Client: The target is an acyl carrier protein from an unclassified Curtobacterium.

Target sequence: MENENVPDRERVIAAITDALEETLGAPQENITEDTSLFNEIGLDSTGVFDVLMGVEASLGVEIDSEDLEMKDFSSIGTLADFLQKETEE

Starting minibinder: SLSLKQKAKIKMIKLQINFMKQLIDSIKKAKENPGDEELKEEVMQQARILENGRDKFIKFLKSPD

A model of the two together, with the target as the first chain:
């Protein structure tokens, strides 16, 4: 009943990818779940916020930024893990 | 009541504070382990992430409405 509103991982990854491309203003090539958001993509702290806002809009969720840590943005997969856990509640 | 822009500013501020708290913790760990070059690199990376975003963050806070 409620689980129909919890996005599956494929949708979460797509939302992250779309938000990244919007934030950076360019398509991102060769992205996998292991892609590092800080070291490979080059996000800064404001870029992280922009990605977060884009993901919230795409998934229709509200994310509490006080629960976020830099480690949650270490890779696309790590961020997806966080988002799936946050939306389960 | 807060506007959408004001809510976004508060959310951004909370994120920056949370990241600064994590940087502080990393500095403490590096000081406790002075021979650990990996911890020093982690501190520098976290500081760089915050510094690189600083001007855009300030510009966003100063934006009207």
């Amino acid at each position: 009943m409620e689980n129909e509103n919890v996005p599956d991982r494929e949708r979460v990854i797509a939302a992250i990818t779309d938000a990244l491309e919007e934030t950076l203003g360019a398509p991102q090539e060769n992205i996998t779940e292991d892609t590092s958001l800080f070291n490979e993509i080059g996000l800064d702290s404001t870029g992280v916020f922009d990605v977060l806002m884009g993901v919230e809009a795409s998934l229709g969720v509200e994310i509490d930024s006080e629960d976020l840590e830099m480690k949650d943005f270490s890779s696309i997969g790590t961020l997806a893990d966080f988002l799936q856990k946050e939306t389960e509640e | 009541s807060l506007s959408l822009k004001q809510k976004a500013k508060i959310k951004m501020i909370k994120l920056q504070i949370n990241f600064m708290k994590q940087l502080i913790d990393s500095i403490k760990k590096a000081k406790e382990n002075p021979g650990d070059e990996e911890l020093k690199e982690e501190v520098m990376q976290q500081a760089r992430i915050l510094e690189n975003g600083r001007d855009k963050f300030i510009k966003f806070l100063k934006s009207p409405d």

Consultant: Every structure and binding outcome here is a prediction from a modelled interface, not a measurement.

Client: The first candidate has F19D and G53A. The binder's Phe19 packs against the target's Ser45, Val48, Glu69, Met70 and Phe73, and its Gly53 makes a backbone hydrogen bond to target Thr46. Is the pair likely to harm binding?

Consultant: Yes, likely very harmful. No reliable bound arrangement emerges. Aspartate puts charge where a ring filled a largely nonpolar site, and alanine may crowd a close approach, but their effects cannot be separated.

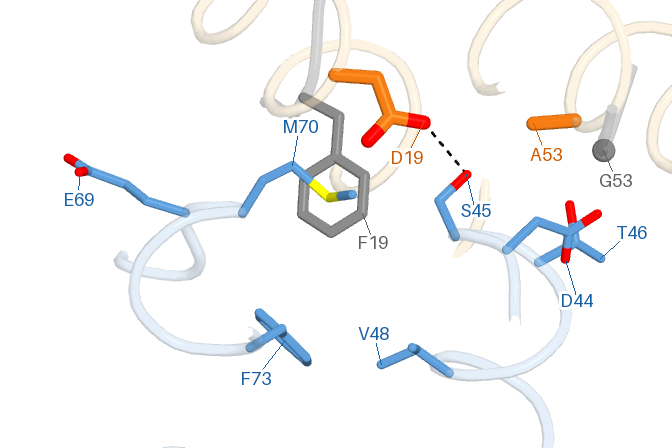
F19D and G53A near target Ser45, Thr46, Val48 and Met70, with old side chains gray, new ones orange and target residues blue. These views use one predicted model apiece and draw its polar contacts as dashes; a bond that most other predictions lack is treated as absent in the text.

Client: Leu15, on the binder's first helix, rests against target Phe49, Ser65 and Leu68. Is L15N predicted to improve on the incumbent, our best design so far?

Consultant: No, a predicted step backward. Asparagine only grazes target Phe49 and Ser65, and the binder loses hydrogen bonds elsewhere, to target Ile63 and Asn39. A polar amide probably suits this greasy patch poorly.

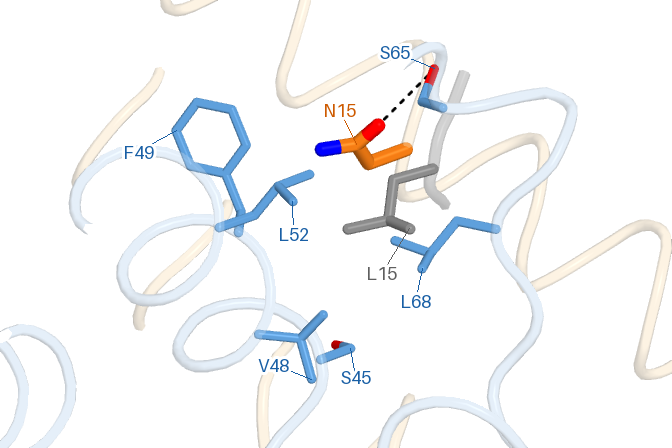
L15N beside target Phe49, Ser65 and Leu68.

Client: Gln46 and Leu50, on the binder's second helix, both touch target Met70. Is the Q46N and L50A candidate a poorer binder?

Consultant: Yes, it is predicted to be far poorer, with no dependable docking. Shortening both side chains plausibly leaves the methionine uncovered.

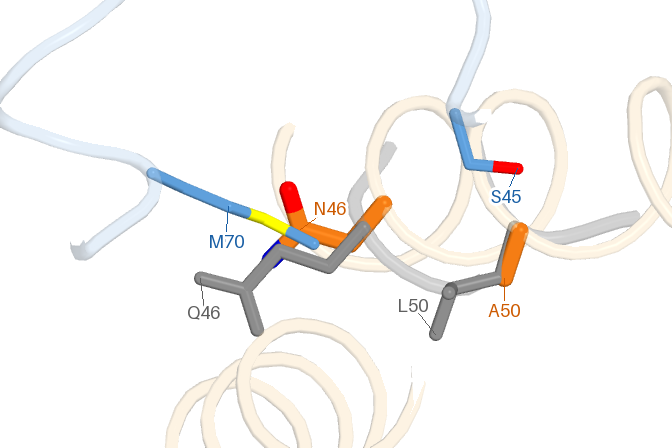
Q46N and L50A with target Ser45 and Met70.

Client: The binder's Asn52 just brushes target Asp44, and its Gly53 bonds to target Thr46. Do N52Q and G53K improve recognition?

Consultant: No, predicted recognition worsens. Both new residues only skim the target around Asp44 and Thr46, and the backbone bond is gone. Binder Phe19 and Ile49 also lose their packing on target Ser45. Added bulk may hold the helix away, though either change could contribute.

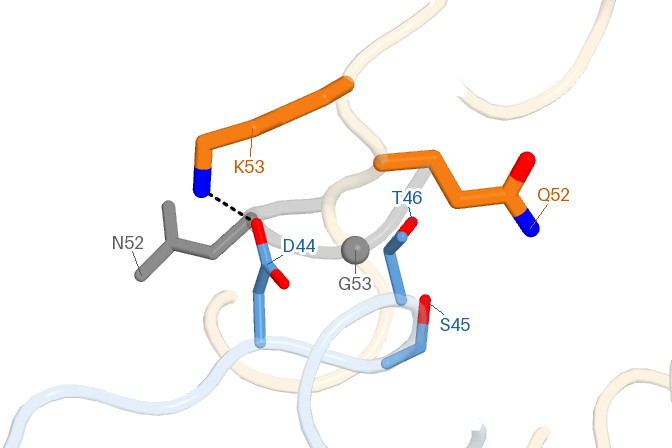
N52Q and G53K by target Asp44, Ser45 and Thr46, with the old binder laid onto the new pose.

Client: The binder's Gln16 hydrogen-bonds to target Ser45. Its Ile49 packs on target Phe38, Asp44 and Ser45, with a backbone-to-backbone bond to that serine. Are Q16E and I49V deleterious?

Consultant: No, they are predicted to be advantageous, and both enter the incumbent. Glutamate and valine keep those contacts, while binder Gln45 gains packing on target Phe38. The smaller valine may seat the helix better, and glutamate may be a stronger hydrogen-bond acceptor, but neither can take the credit alone.

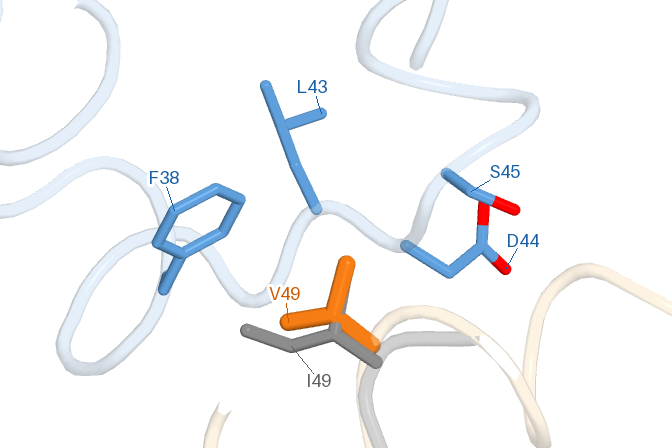
I49V among target Phe38, Leu43, Asp44 and Ser45.

Client: The binder's Met12 lies against target Thr46 and Phe49. Is M12Q likely to be harmful?

Consultant: No, likely beneficial, so it joins Q16E and I49V in the incumbent. Glutamine still packs on target Phe49 and adds a hydrogen bond to Thr46, although binder Phe60 leaves that phenylalanine. A similarly long side chain with a polar tip seems to suit a spot between a ring and a hydroxyl.

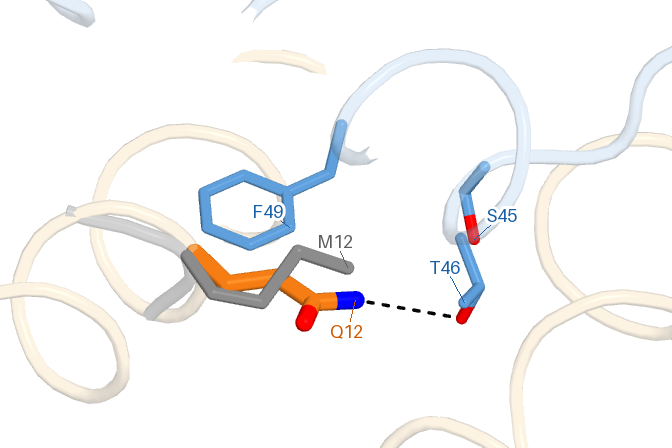
M12Q beside target Ser45, Thr46 and Phe49.

Client: Asp36, in a binder loop, has no lasting contact with the target. Is D36S predicted to be an improvement?

Consultant: No, roughly equal in the predictions, so the incumbent stays. Serine makes no steady contact either.

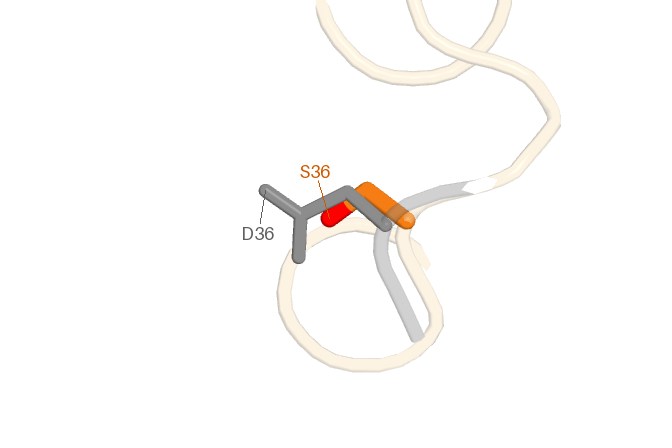
D36S, with no target residue close enough to draw.

Client: G53L replaces the binder glycine whose backbone bonds to target Thr46. Is this candidate a poorer binder?

Consultant: Yes, far poorer by prediction. Leucine finds no stable contact, and binder Gln45, Asn52 and Lys56 lose their packing on target Phe38, Asp44 and Thr46, respectively. As a lone change, it suggests there is no room for a bulky side chain, which also fits the alanine and lysine candidates.

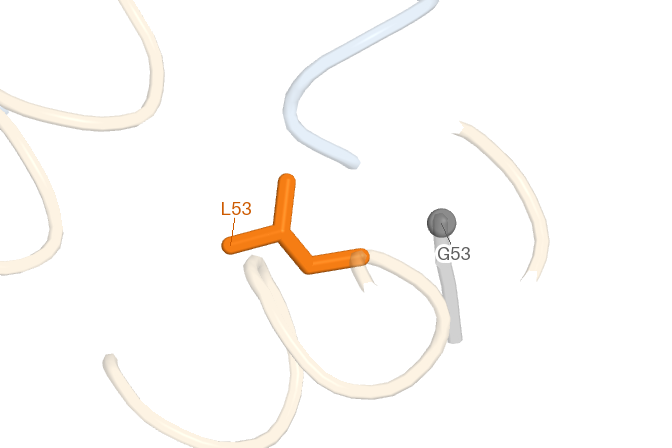
G53L, with the old binder laid onto the new pose and no target residue close enough to draw.

Client: The binder's Asn18 hydrogen-bonds to the backbone of target Leu68. Does N18S improve recognition?

Consultant: No, predicted recognition is essentially unaffected, and the change is not kept. Serine makes the same bond, and binder Lys14 gains packing on target Glu66. Either small polar residue appears adequate.

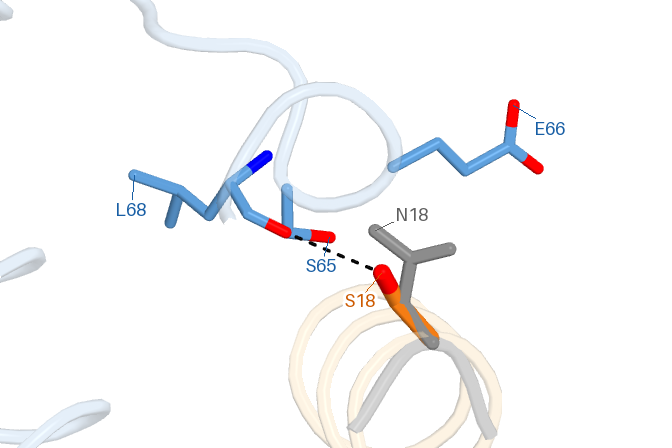
N18S near target Ser65, Glu66 and Leu68.

Client: Leu4, near the start of the binder's first helix, has no steady partner on the target. Is L4P deleterious?

Consultant: No, it is computed to be neutral, and the incumbent stands. Proline also stays clear of the target, while binder Leu15 picks up target Ser65. Helices often tolerate proline in their first turn.

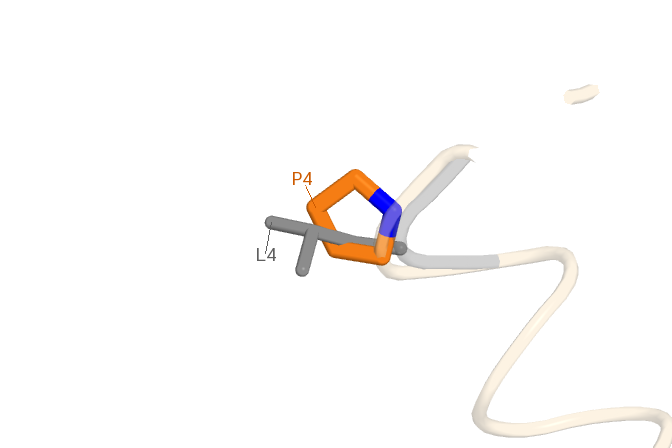
L4P, with no target residue near enough to show.

Client: Met44, on the binder's second helix, makes no persistent target contact. Is M44A likely to be harmful?

Consultant: No, likely neutral, and it is not adopted. Alanine is equally uninvolved and readily fits a helix.

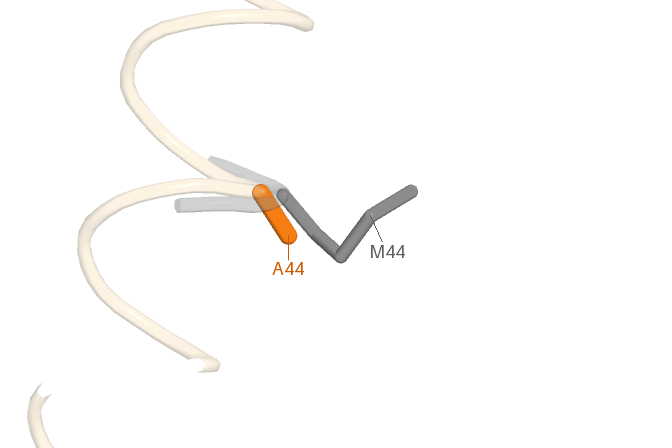
M44A, with no target residue within drawing range.

Client: The binder's Glu51 has no steady target contact, while its Lys56 forms a salt bridge with target Asp44 and packs on Thr46. Are E51A and K56R predicted to improve on the incumbent?

Consultant: No, they come out roughly equal. Alanine stays out of the interface. Arginine keeps the lysine's contacts and adds a salt bridge to target Asp50, without a predicted gain. Perhaps exposed charges earn little by trading water for each other.

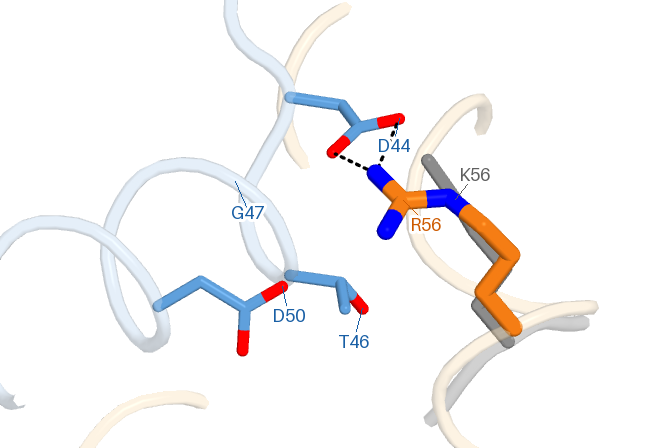
K56R near target Asp44, Thr46 and Asp50.

Client: Now N18S comes with K56R, replacing the binder's partners for the target's Leu68 backbone and for its Asp44 and Thr46. Is this a poorer binder?

Consultant: No, it is predicted to be equivalent, and the incumbent remains. Serine holds the backbone bond, arginine bridges target Asp44 and Asp50, and binder Lys14 pairs with target Glu66. Again, extra salt bridges bring no clear benefit.

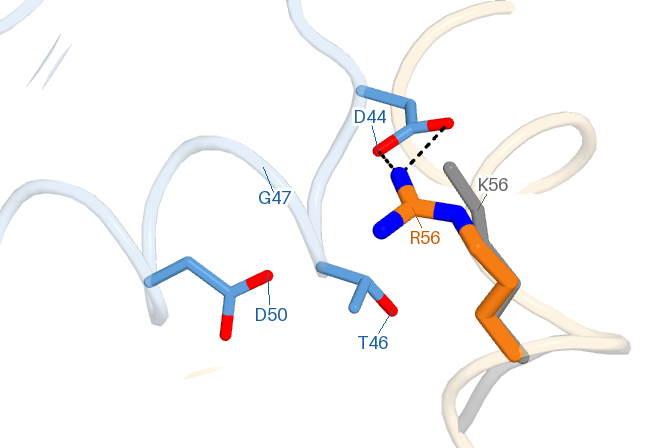
K56R, from the candidate with N18S, beside target Asp44, Thr46 and Asp50.

Client: L50A alone shortens the binder leucine that rests on target Met70. Does recognition improve?

Consultant: No, it is predicted to worsen. Alanine no longer reaches the methionine and only brushes target Ser45, while binder Phe19 loses target Glu69. Leucine's nonpolar reach seems to matter, which may partly explain the earlier result with Q46N.

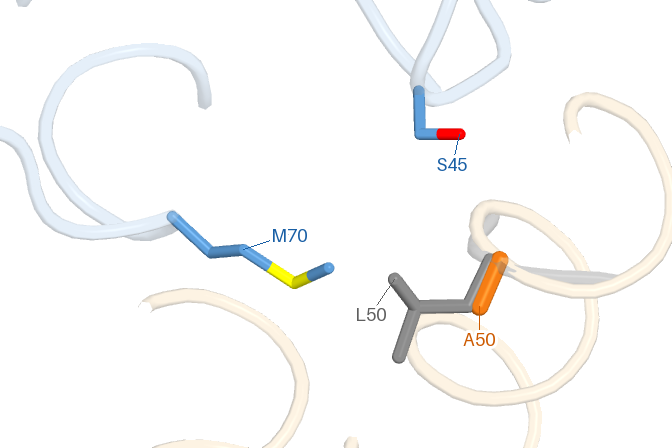
L50A with target Ser45 and Met70.

Client: In the incumbent, Leu15 packs on target Phe49 and Leu68, and Asn18 bonds to the latter's backbone. Are L15K and N18Y deleterious?

Consultant: Yes, severely so in the predictions, which give no trustworthy complex. Lysine brings charge to a nonpolar patch, and tyrosine may be too large for its site. Their shares are unknown.

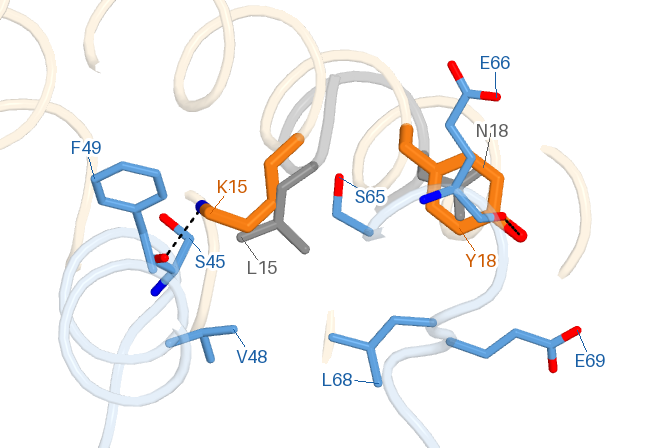
L15K and N18Y near target Phe49, Ser65, Glu66 and Leu68.

Client: The binder's Gln12 bonds to target Thr46 and packs on Phe49. Its Val49 touches target Phe38, Asp44, Ser45 and Met70. Are Q12M and V49I likely to be harmful?

Consultant: Yes, likely very harmful. Restoring the starting residues removes the hydrogen bond from binder position 12 to target Thr46 and the contact from position 49 to target Met70. Binder Gln45 leaves target Phe38, though binder Phe60 regains target Phe49. This fits the earlier gains, and suggests that keeping Glu16 is not enough.

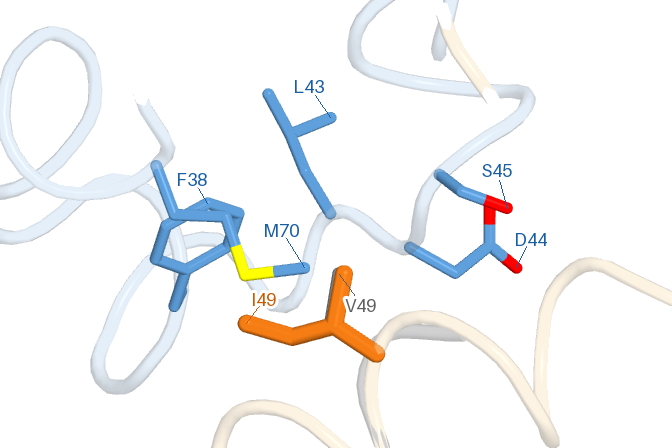
V49I among target Phe38, Asp44, Ser45 and Met70.

Client: The binder's Leu15 sits on target Phe49 and Leu68, and its Gln46 on target Met70. Are L15A and Q46T predicted to be an improvement?

Consultant: No, a large predicted step backward. Alanine makes only glancing contact with target Phe49, Ser65 and Leu68. Threonine still touches target Met70, but binder Leu50 no longer does, and binder Phe19 gains target Leu68. Thinner packing on both helices is a plausible cause.

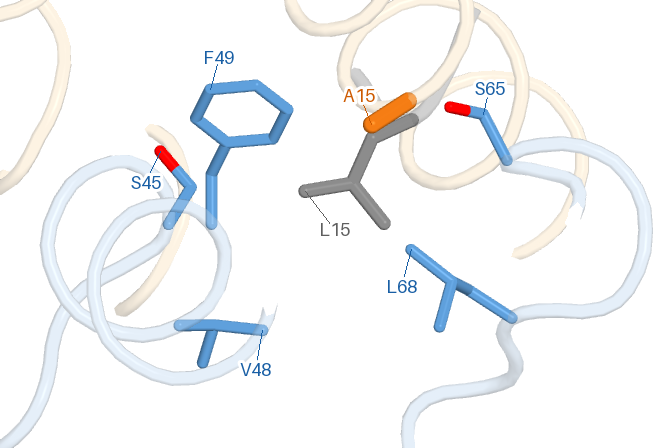
L15A facing target Phe49, Ser65 and Leu68.

Client: The binder's Gln12 bonds to target Thr46 and touches Phe49, and its Glu16 bonds to target Ser45. Is the Q12V and E16K candidate a poorer binder?

Consultant: Yes, it is predicted to be much poorer. Valine keeps target Phe49 but loses the hydrogen bond. Lysine bonds to target Ser45 and Thr46, while binder Asn52 slips off target Asp44. The contacts do not fully explain so large a drop. Losing glutamine may matter, as may placing positive charge by the start of a target helix, where negative charge is generally favored.

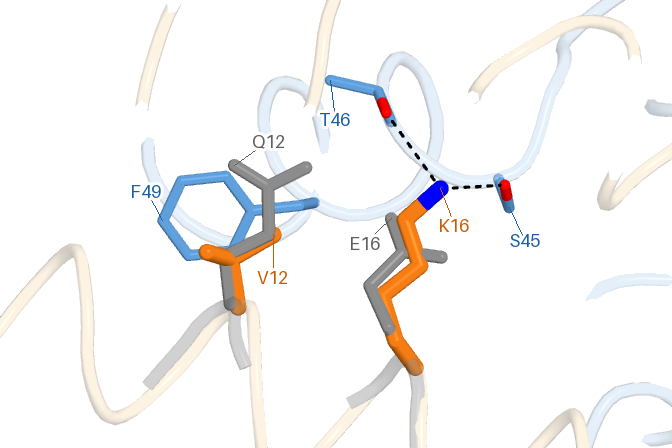
Q12V and E16K beside target Ser45, Thr46 and Phe49.

Client: Which design is best overall?

Consultant: The incumbent with M12Q, Q16E and I49V. It is predicted to bind far better than the starting design, with a confidently modelled interface.

Final sequence: SLSLKQKAKIKQIKLEINFMKQLIDSIKKAKENPGDEELKEEVMQQARVLENGRDKFIKFLKSPD

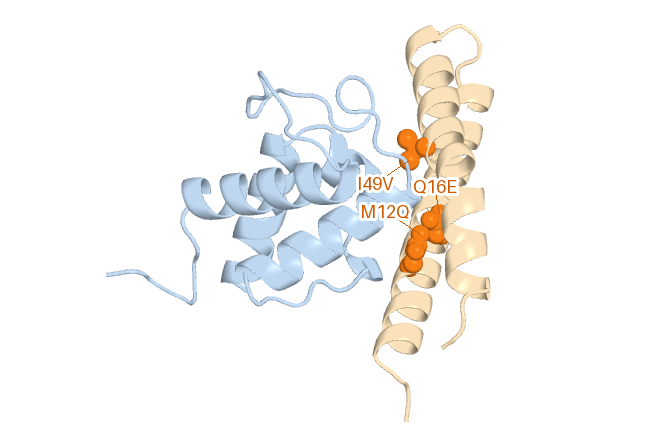
The final complex, with the target pale blue, the binder pale orange and side chains that differ from the start as orange spheres.

Client: What does this target want from a binder?

Consultant: The predictions favor a nonpolar core: binder Leu15 on target Phe49 and Leu68, Phe19 on target Val48 and Met70, and Leu50 on that same methionine. Lone changes support both leucines, while the case for Phe19 rests on its contacts and a paired change.

Around target Asp44, Ser45 and Thr46, they favor a close fit, with glycine at binder position 53, glutamine at 12, and valine at 49 together with glutamate at 16. At the edges, binder position 18 accepts asparagine or serine for the target's Leu68 backbone, and 56 accepts lysine or arginine for target Asp44. Binder Lys11, Gln22 and Gln45 add polar contacts, but no candidate varies them.

The predictions argue against bulk at binder position 53, shrinking the core side chains or making them polar, and pairing valine at 12 with lysine at 16. Extra salt bridges at the rim and changes away from the interface offer little predicted gain.